How does a small protein grip a surface where greasy side chains lie scattered over helices and loops, with charges and exposed backbone among them? That is the problem this site on a SnoaL-like polyketide cyclase poses for a 94-residue minibinder.

Target sequence: MRNPVDLAYLFADIMNSHNAGHFVELFTEDYVNHNAFAEPGRAGLIKLMGHWFDTLSDTKVTVEDALTAGDRVVGRYTYRARHTGPFLGIPASGAEITIRSIDIWRFEDDKFVEHWDELNTLDAFQQLGAIPKQLGPRQASHPI

Starting binder: SDEYLEVFKFGNLVAIVVRGNVVPLFVKEEDGKIAVYASGFGPSPEDAEAAGLKLTFESKEEFAEKLEELLEELEELETKEEIFKAIKEFFKNN

In silico complex, binder last:
Amino acid sequence: MRNPVDLAYLFADIMNSHNAGHFVELFTEDYVNHNAFAEPGRAGLIKLMGHWFDTLSDTKVTVEDALTAGDRVVGRYTYRARHTGPFLGIPASGAEITIRSIDIWRFEDDKFVEHWDELNTLDAFQQLGAIPKQLGPRQASHPI
Amino acid sequence: SDEYLEVFKFGNLVAIVVRGNVVPLFVKEEDGKIAVYASGFGPSPEDAEAAGLKLTFESKEEFAEKLEELLEELEELETKEEIFKAIKEFFKNN
């Protein structure tokens, strides 16, 4: 077995290849993703990342931190990209965006089998102009 | 107060922000009805439908009533896990 932190760097390398099919090297087919909006399995991850690459051009992922403990790997990442397609249902703006994540994976035999993450999702929507930089101080009305 | 729930509309995106957590919904009119998808960072509306993450309401009024019930529930939740579980249950039960 290689050093488990190498798996966190391999994740970034695959992201930087902009080829979602390469995730077969790192994830098991029945991979469990606890992200609420991802389709299940490795196939769901590949589809999700394909959409990412189609709508966010020139994605560059930097490993800010990589840790391991037991059967877990943690990666802390910065994603820089340009908004060139309908990302999150938002028409292309041409803006450069920065997304940050902390990812925890469980691994077996040098592959990821389970995943949890946290992202700066609110900040991302603010960068895209869909949510104001300054939120209201209290409960908002319901605009529907 | 510590209550932080806001709803933002941007085109077909309806973003619910609750305690700093963003729940993005894709909402559009289809044949006089309202289609609602849980379409975040990933799949198209068609892919969300295949995953059981699509609802159809007969009118804006019906959707607004169901959304209001959801928002009231979300205001009482404290964690990302609880919030997103409630979203999944919303799509499952309606």

All structures and binding effects described here are computed predictions, not measurements.

At the start, the binder's strands lie against target Ile90, Leu122, Phe125 and Ile131. One binder helix meets target His142 and Ile144, and another reaches target Phe37 and Glu118. Each round edits the parent sequence, meaning the best design so far, and is compared with it.

Round 1. If V22I is made, would you expect a stronger or weaker binder?

Result: Much weaker, by prediction. Binder Val22 nestles among target Thr121, Leu122, Phe125 and Ile131, and with isoleucine there is no reliable model of the complex. The edit adds just one carbon, which suggests a niche with little room to spare.

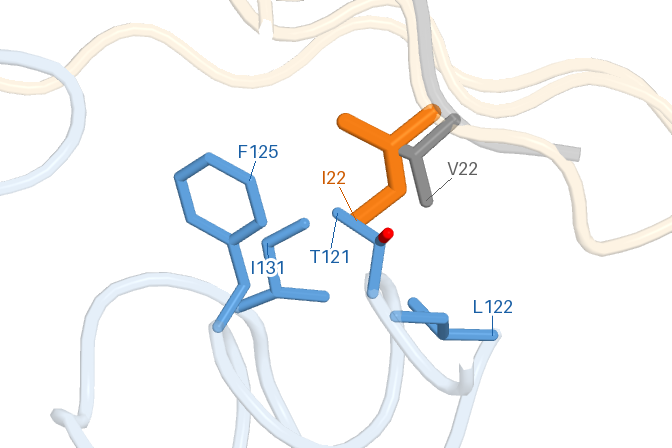
V22I beside target Thr121, Leu122, Phe125 and Ile131, with the old side chain gray, the new one orange and target residues blue. In every panel, a dashed line is a polar contact in that particular model; the text counts only contacts that most of the models share.

Round 2. Does P24F/A38F/G42V/K88L strengthen or weaken the predicted complex?

Result: Weakens it greatly. In the parent sequence, Pro24 rests on target Phe125, Ala38 on target Phe37 and Lys88 on target Ala36, while Gly42 grazes target Leu48. The variant cannot be placed with confidence. Enlarging three small residues may crowd the interface, but no single edit can be blamed.

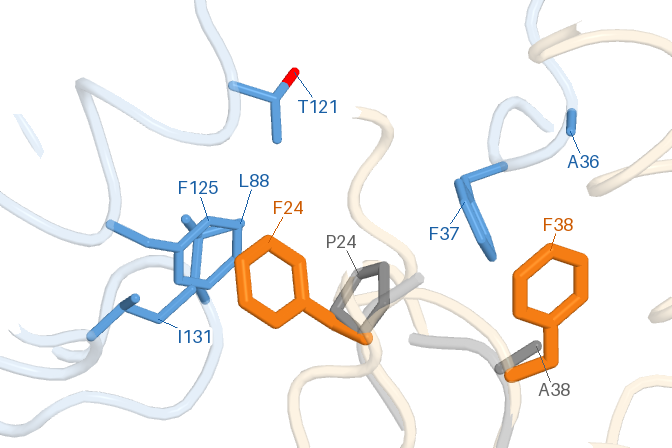
P24F and A38F overlaid on the parent pose, near target Phe37 and Phe125.

Round 3. Sort E3Q/F41Y/D47S/K80F into a predicted bin: stronger binder, weaker binder, or no change?

Result: Much weaker binder. No dependable pose emerges. The edits remove the salt bridges from binder Asp47 to target Lys47 and from binder Lys80 to target Glu118, and add a hydroxyl where binder Phe41 meets target Phe87 and Leu88. Any of these could matter; binder Glu3 only brushes target Arg138.

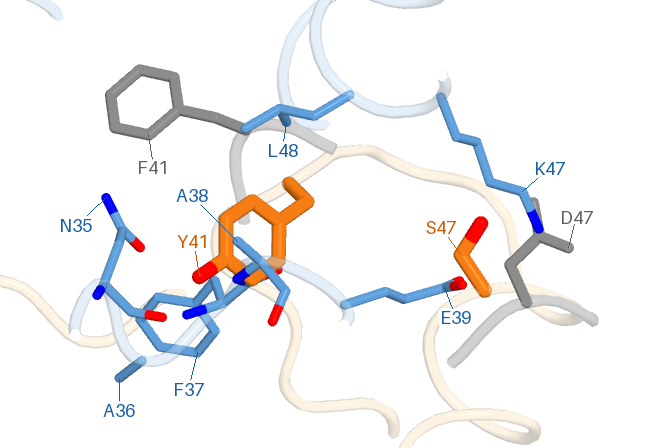
F41Y and D47S overlaid on the parent pose, near target Phe37, Glu39 and Lys47.

Round 4. Would you predict a stronger or weaker binder from A51S?

Result: Neither; comparable to before. Binder Ala51 hardly reaches target Glu39, and serine finds no lasting partner. Nearby contacts shift, but this edge position seems to accept either small residue. The parent sequence stays.

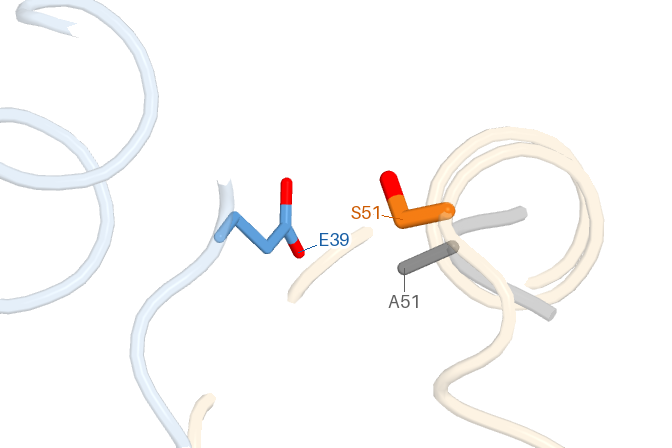
A51S beside target Glu39.

Round 5. Does V22H strengthen or weaken the modelled complex?

Result: Weakens it greatly. Valine's fit against target Leu122, Phe125 and Ile131 gives way to an uncertain pose. Histidine is larger and more polar, and since greasy isoleucine also fares badly, size or shape is the likelier shared problem.

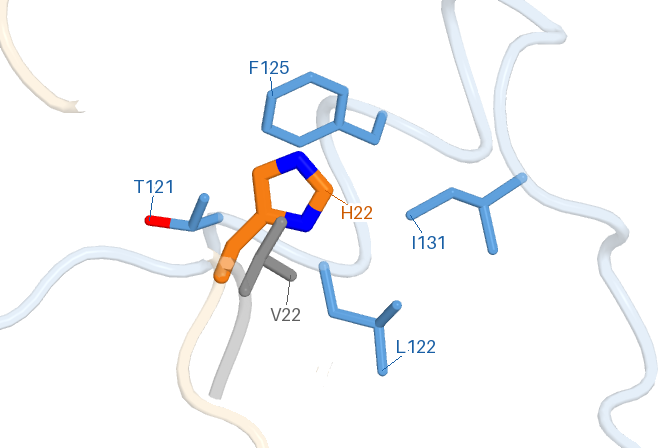
V22H overlaid on the parent pose, among target Thr121, Leu122, Phe125 and Ile131.

Round 6. Where does E3S/V14Y/V17W/P24I fall in the predictions: stronger, weaker, or unchanged?

Result: Much weaker. Binder Val14, Val17 and Pro24 originally touch target Ile144, Leu122 and Phe125, respectively, with binder Glu3 at the fringe. The variant has no convincing placement. Bulkier side chains may hold the sheet away from the target, though the edits are not separated.

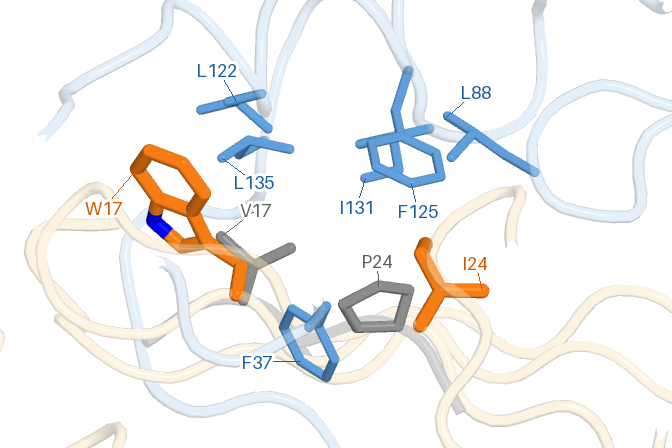
V17W and P24I overlaid on the parent pose, near target Leu122 and Phe125.

Round 7. If E6Y is made, would you expect a stronger or weaker binder?

Result: Much stronger, by prediction. Binder Glu6 hydrogen-bonds to the backbone of target Gly136. Tyrosine keeps that bond and also lies against target Leu135 and Arg138, while binder Phe8 gains contact with target Gln139. The ring probably helps by adding packing without sacrificing the polar link. E6Y enters the parent sequence.

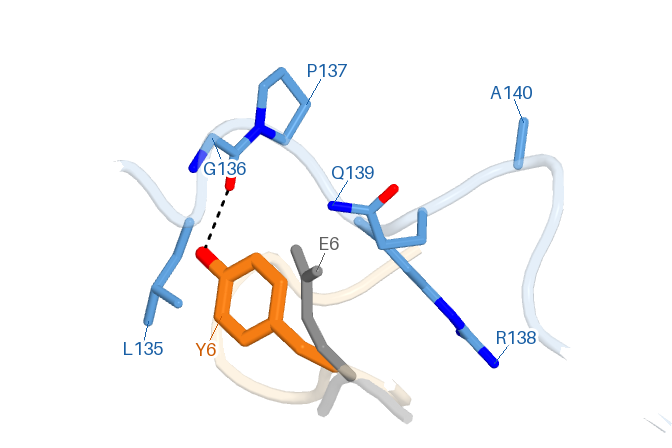
E6Y beside target Leu135, Gly136 and Arg138.

Round 8. Does Y6E/K9P/P24L/G40N strengthen or weaken the predicted complex?

Result: Weakens it greatly. The binder gives up the Tyr6 ring and the proline against target Phe125, and its position becomes uncertain. Binder Lys9 and Gly40 make only glancing contacts, but proline can disrupt a strand and replacing glycine can strain a loop. The individual costs are unknown.

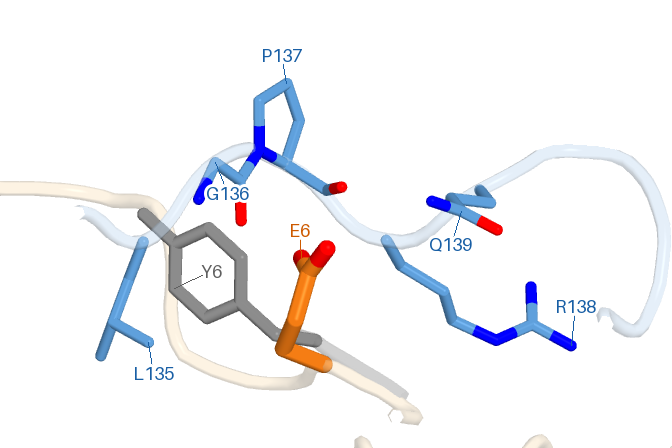
Y6E beside target Leu135, Gly136 and Arg138.

Round 9. Sort L13K by predicted effect: stronger binder, weaker binder, or no change?

Result: Much weaker binder. Binder Leu13 leans on target Phe125, whereas the lysine variant yields no trustworthy pose. Burying a charge against this nonpolar patch is probably costly.

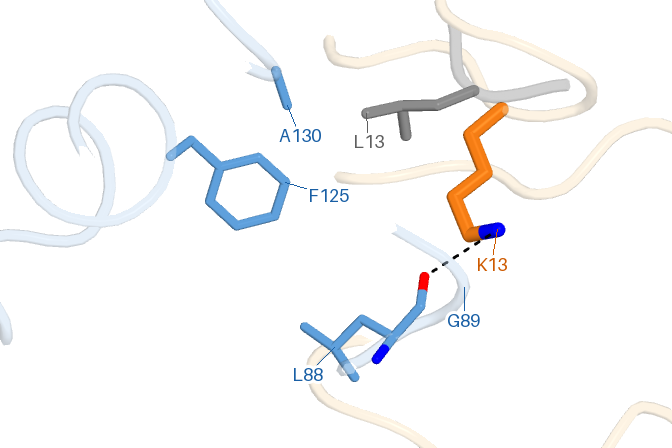
L13K near target Leu88, Gly89 and Phe125.

Round 10. Would you predict a stronger or weaker binder from A15E?

Result: Much weaker. The methyl group of binder Ala15 sits against target Ile131, and with glutamate the binder cannot be reliably positioned. Added bulk, added charge or both may be responsible.

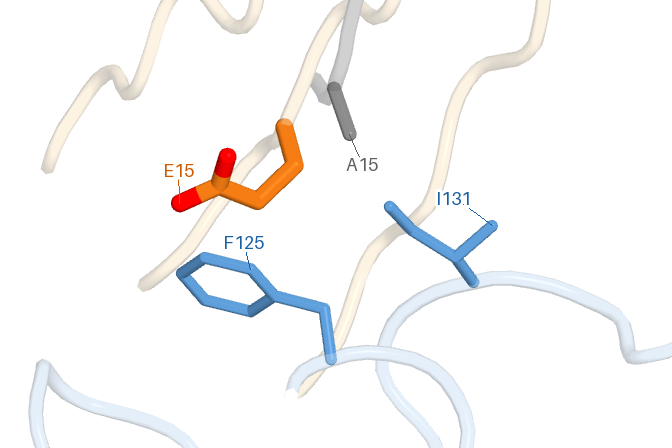
A15E beside target Phe125 and Ile131.

Round 11. Does G40Y strengthen or weaken the modelled complex?

Result: Does neither. Binder Gly40 skims target Phe37 and Leu88. Tyrosine presses against target Phe37 and Thr121 and hydrogen-bonds to the latter, while binder Phe8 loses target Gln139. Gains and losses may cancel, so new contacts alone do not promise a better design. The edit is not kept.

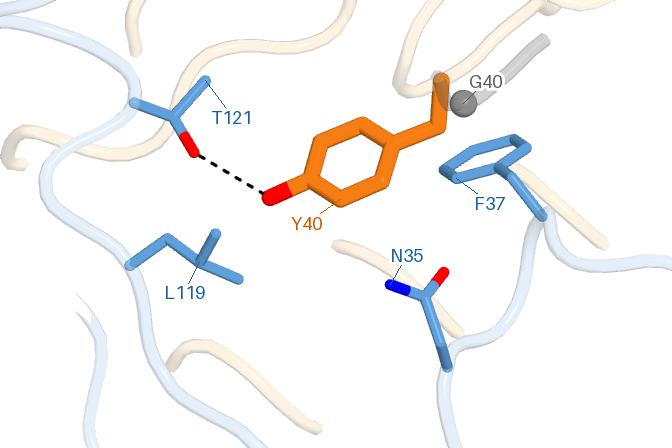
G40Y near target Phe37, Leu119 and Thr121.

Round 12. Which predicted bin takes K9V/F10V/P24E/G40A: stronger, weaker, or no change?

Result: Much weaker. The bound arrangement is unresolved. Binder Phe10 loses the ring that covers target Ile90 and Ala130, and a charge replaces binder Pro24 beside target Phe125. Both are plausible causes, although the edits at lightly engaged binder Lys9 and Gly40 may contribute.

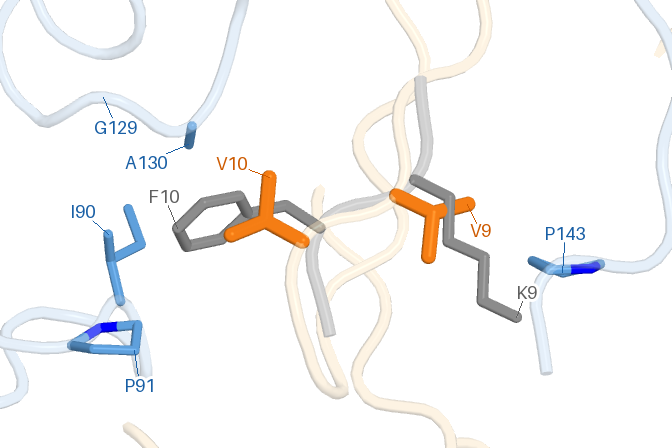
F10V and K9V near target Ile90, Ala130 and Pro143.

Round 13. If F10D is made, would you expect a stronger or weaker binder?

Result: Much weaker, by prediction. No credible pose remains. Short, charged aspartate seems a poor substitute for a ring lying across nonpolar target Ile90 and Ala130, and here the effect belongs to binder position 10 alone.

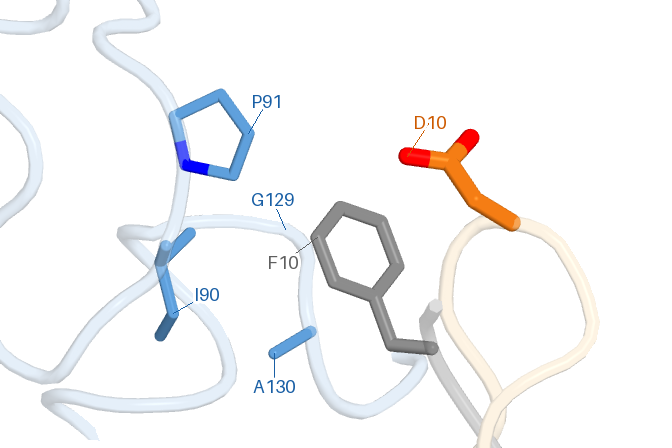
F10D overlaid on the parent pose, near target Ile90 and Ala130.

Round 14. Does F10Y strengthen or weaken the predicted complex?

Result: Does neither. The ring stays on target Ala130 and trades target Ile90 for Gly129. Set beside F10D, this suggests that the position needs a broad, uncharged surface and tolerates a hydroxyl at its rim. The parent sequence retains Phe10.

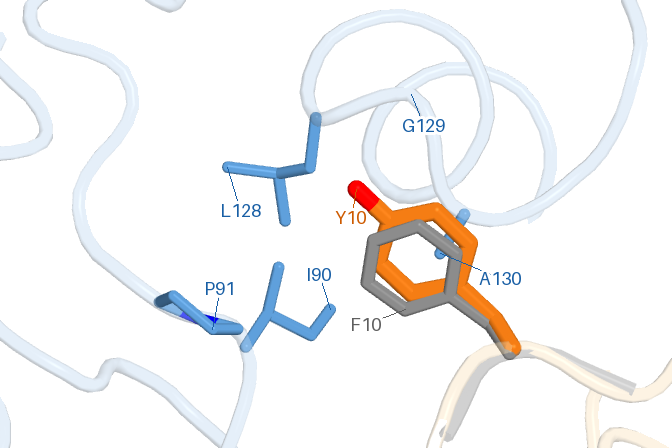
F10Y near target Ile90, Gly129 and Ala130.

Round 15. Sort D2Y/F41I/P43L/I87V by predicted effect: stronger binder, weaker binder, or no change?

Result: Stronger binder. Binder Leu43 reaches target Glu39 and Lys47, where the parent's proline has no steady contact. At binder position 41, isoleucine keeps target Leu48 and Leu88, adds His51, and gives up Trp52, Phe87 and Leu119. Binder Tyr2 lightly brushes the loop around target Arg138, and binder Val87 loses isoleucine's contact with target Phe37. A better-fitting loop at binder positions 41 and 43 may explain the gain, but no edit is isolated. All four are carried forward.

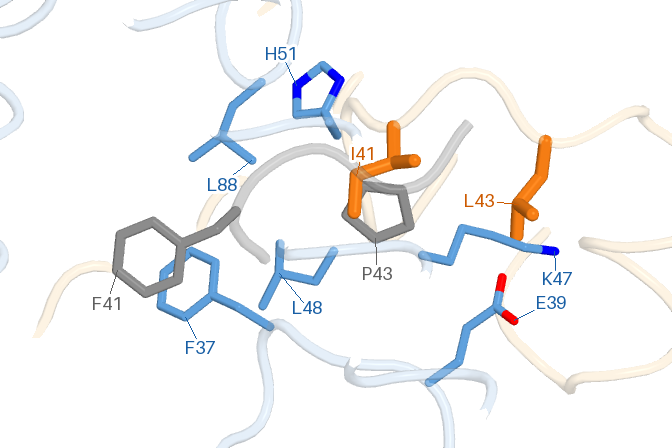
F41I and P43L near target Glu39, Lys47, Leu48 and His51, with the old binder overlaid on the new pose.

Round 16. Would you predict a stronger or weaker binder from L13H?

Result: Much weaker. Binder Leu13 spans target Ile90 and Phe125, while histidine meets only target Gly89. Farther away, binder Tyr6 loses its hydrogen bond to target Gly136. As with lysine, a polar replacement appears unable to do leucine's hydrophobic job.

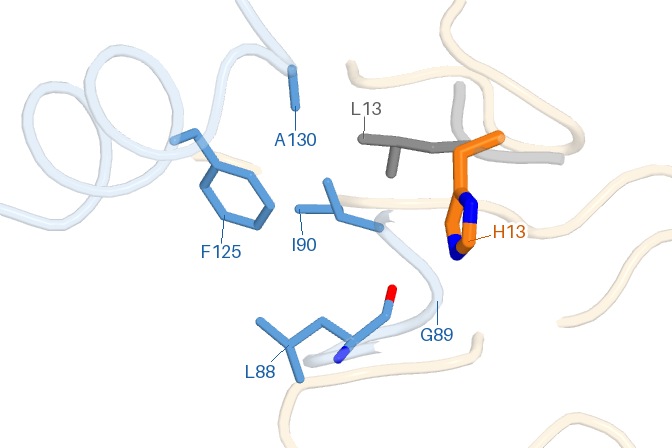
L13H beside target Gly89, Ile90 and Phe125.

Round 17. Does V7S strengthen or weaken the modelled complex?

Result: Weakens it. Binder Val7 scarcely touches target His142, and serine makes similarly faint contacts nearby. Binder Leu67 shifts from target Ile144 to Pro143. These contacts do not clearly explain the loss; valine's greater preference for strands may matter.

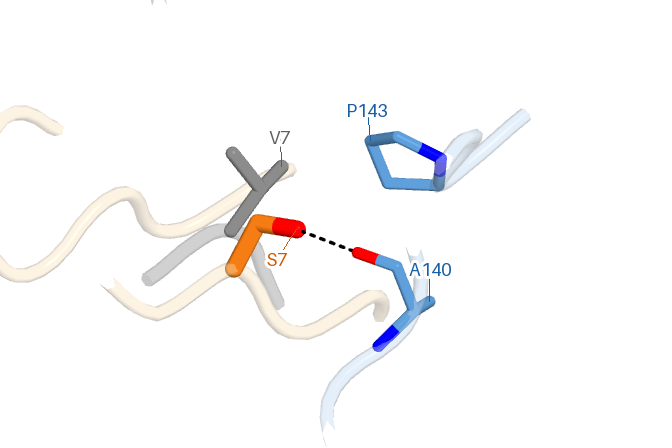
V7S near target Ala140 and Pro143.

Round 18. Where does S39L fall in the predictions: stronger, weaker, or unchanged?

Result: Stronger. Binder Ser39 has no consistent target partner, whereas leucine reaches target Leu88. Binder Ile41 exchanges target Leu48 for Trp52, and binder Lys88 gains a hydrogen bond to the backbone of target Ala36. The added hydrophobic packing plausibly outweighs contacts lost elsewhere. The edit is kept.

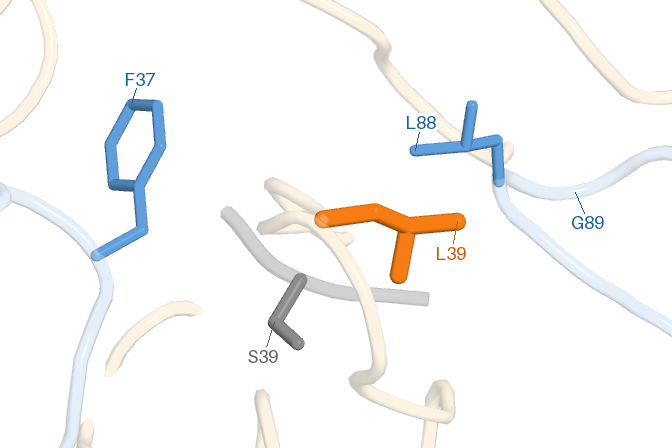
S39L near target Phe37, Leu88 and Gly89.

The best design overall carries D2Y/E6Y/S39L/F41I/P43L/I87V. It has a confidently modelled interface and is predicted to bind far better than the start.

Final sequence: SYEYLYVFKFGNLVAIVVRGNVVPLFVKEEDGKIAVYALGIGLSPEDAEAAGLKLTFESKEEFAEKLEELLEELEELETKEEIFKAVKEFFKNN

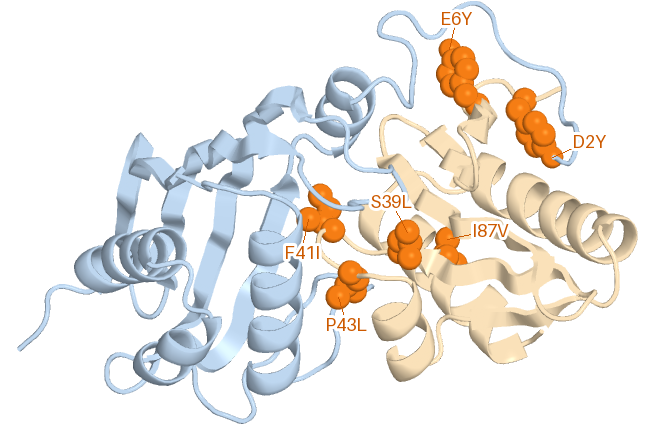
The final complex, with the target pale blue, the binder pale orange and side chains that differ from the start as orange spheres.

For this target, the predictions favor a compact, nonpolar sheet face against target Ile90, Leu122, Phe125 and Ile131. On the binder, that means valine at 22, alanine at 15, leucine at 13, and phenylalanine or tyrosine at 10. Binder Pro24 is sensible to retain, though it is only ever changed alongside other residues. The same caution applies to binder Val14, Val17 and the salt-bridging Lys80.

Around that core, the predictions favor binder Tyr6, which combines packing with a hydrogen bond to target backbone, and binder Leu39 against target Leu88. They prefer valine to serine at binder position 7, and support binder Ile41 and Leu43 as a group with Tyr2 and Val87. The changes to avoid on the binder are charge at 10, 13 or 15, histidine at 13, and extra bulk at 22, where even one added carbon is predicted to cost a great deal.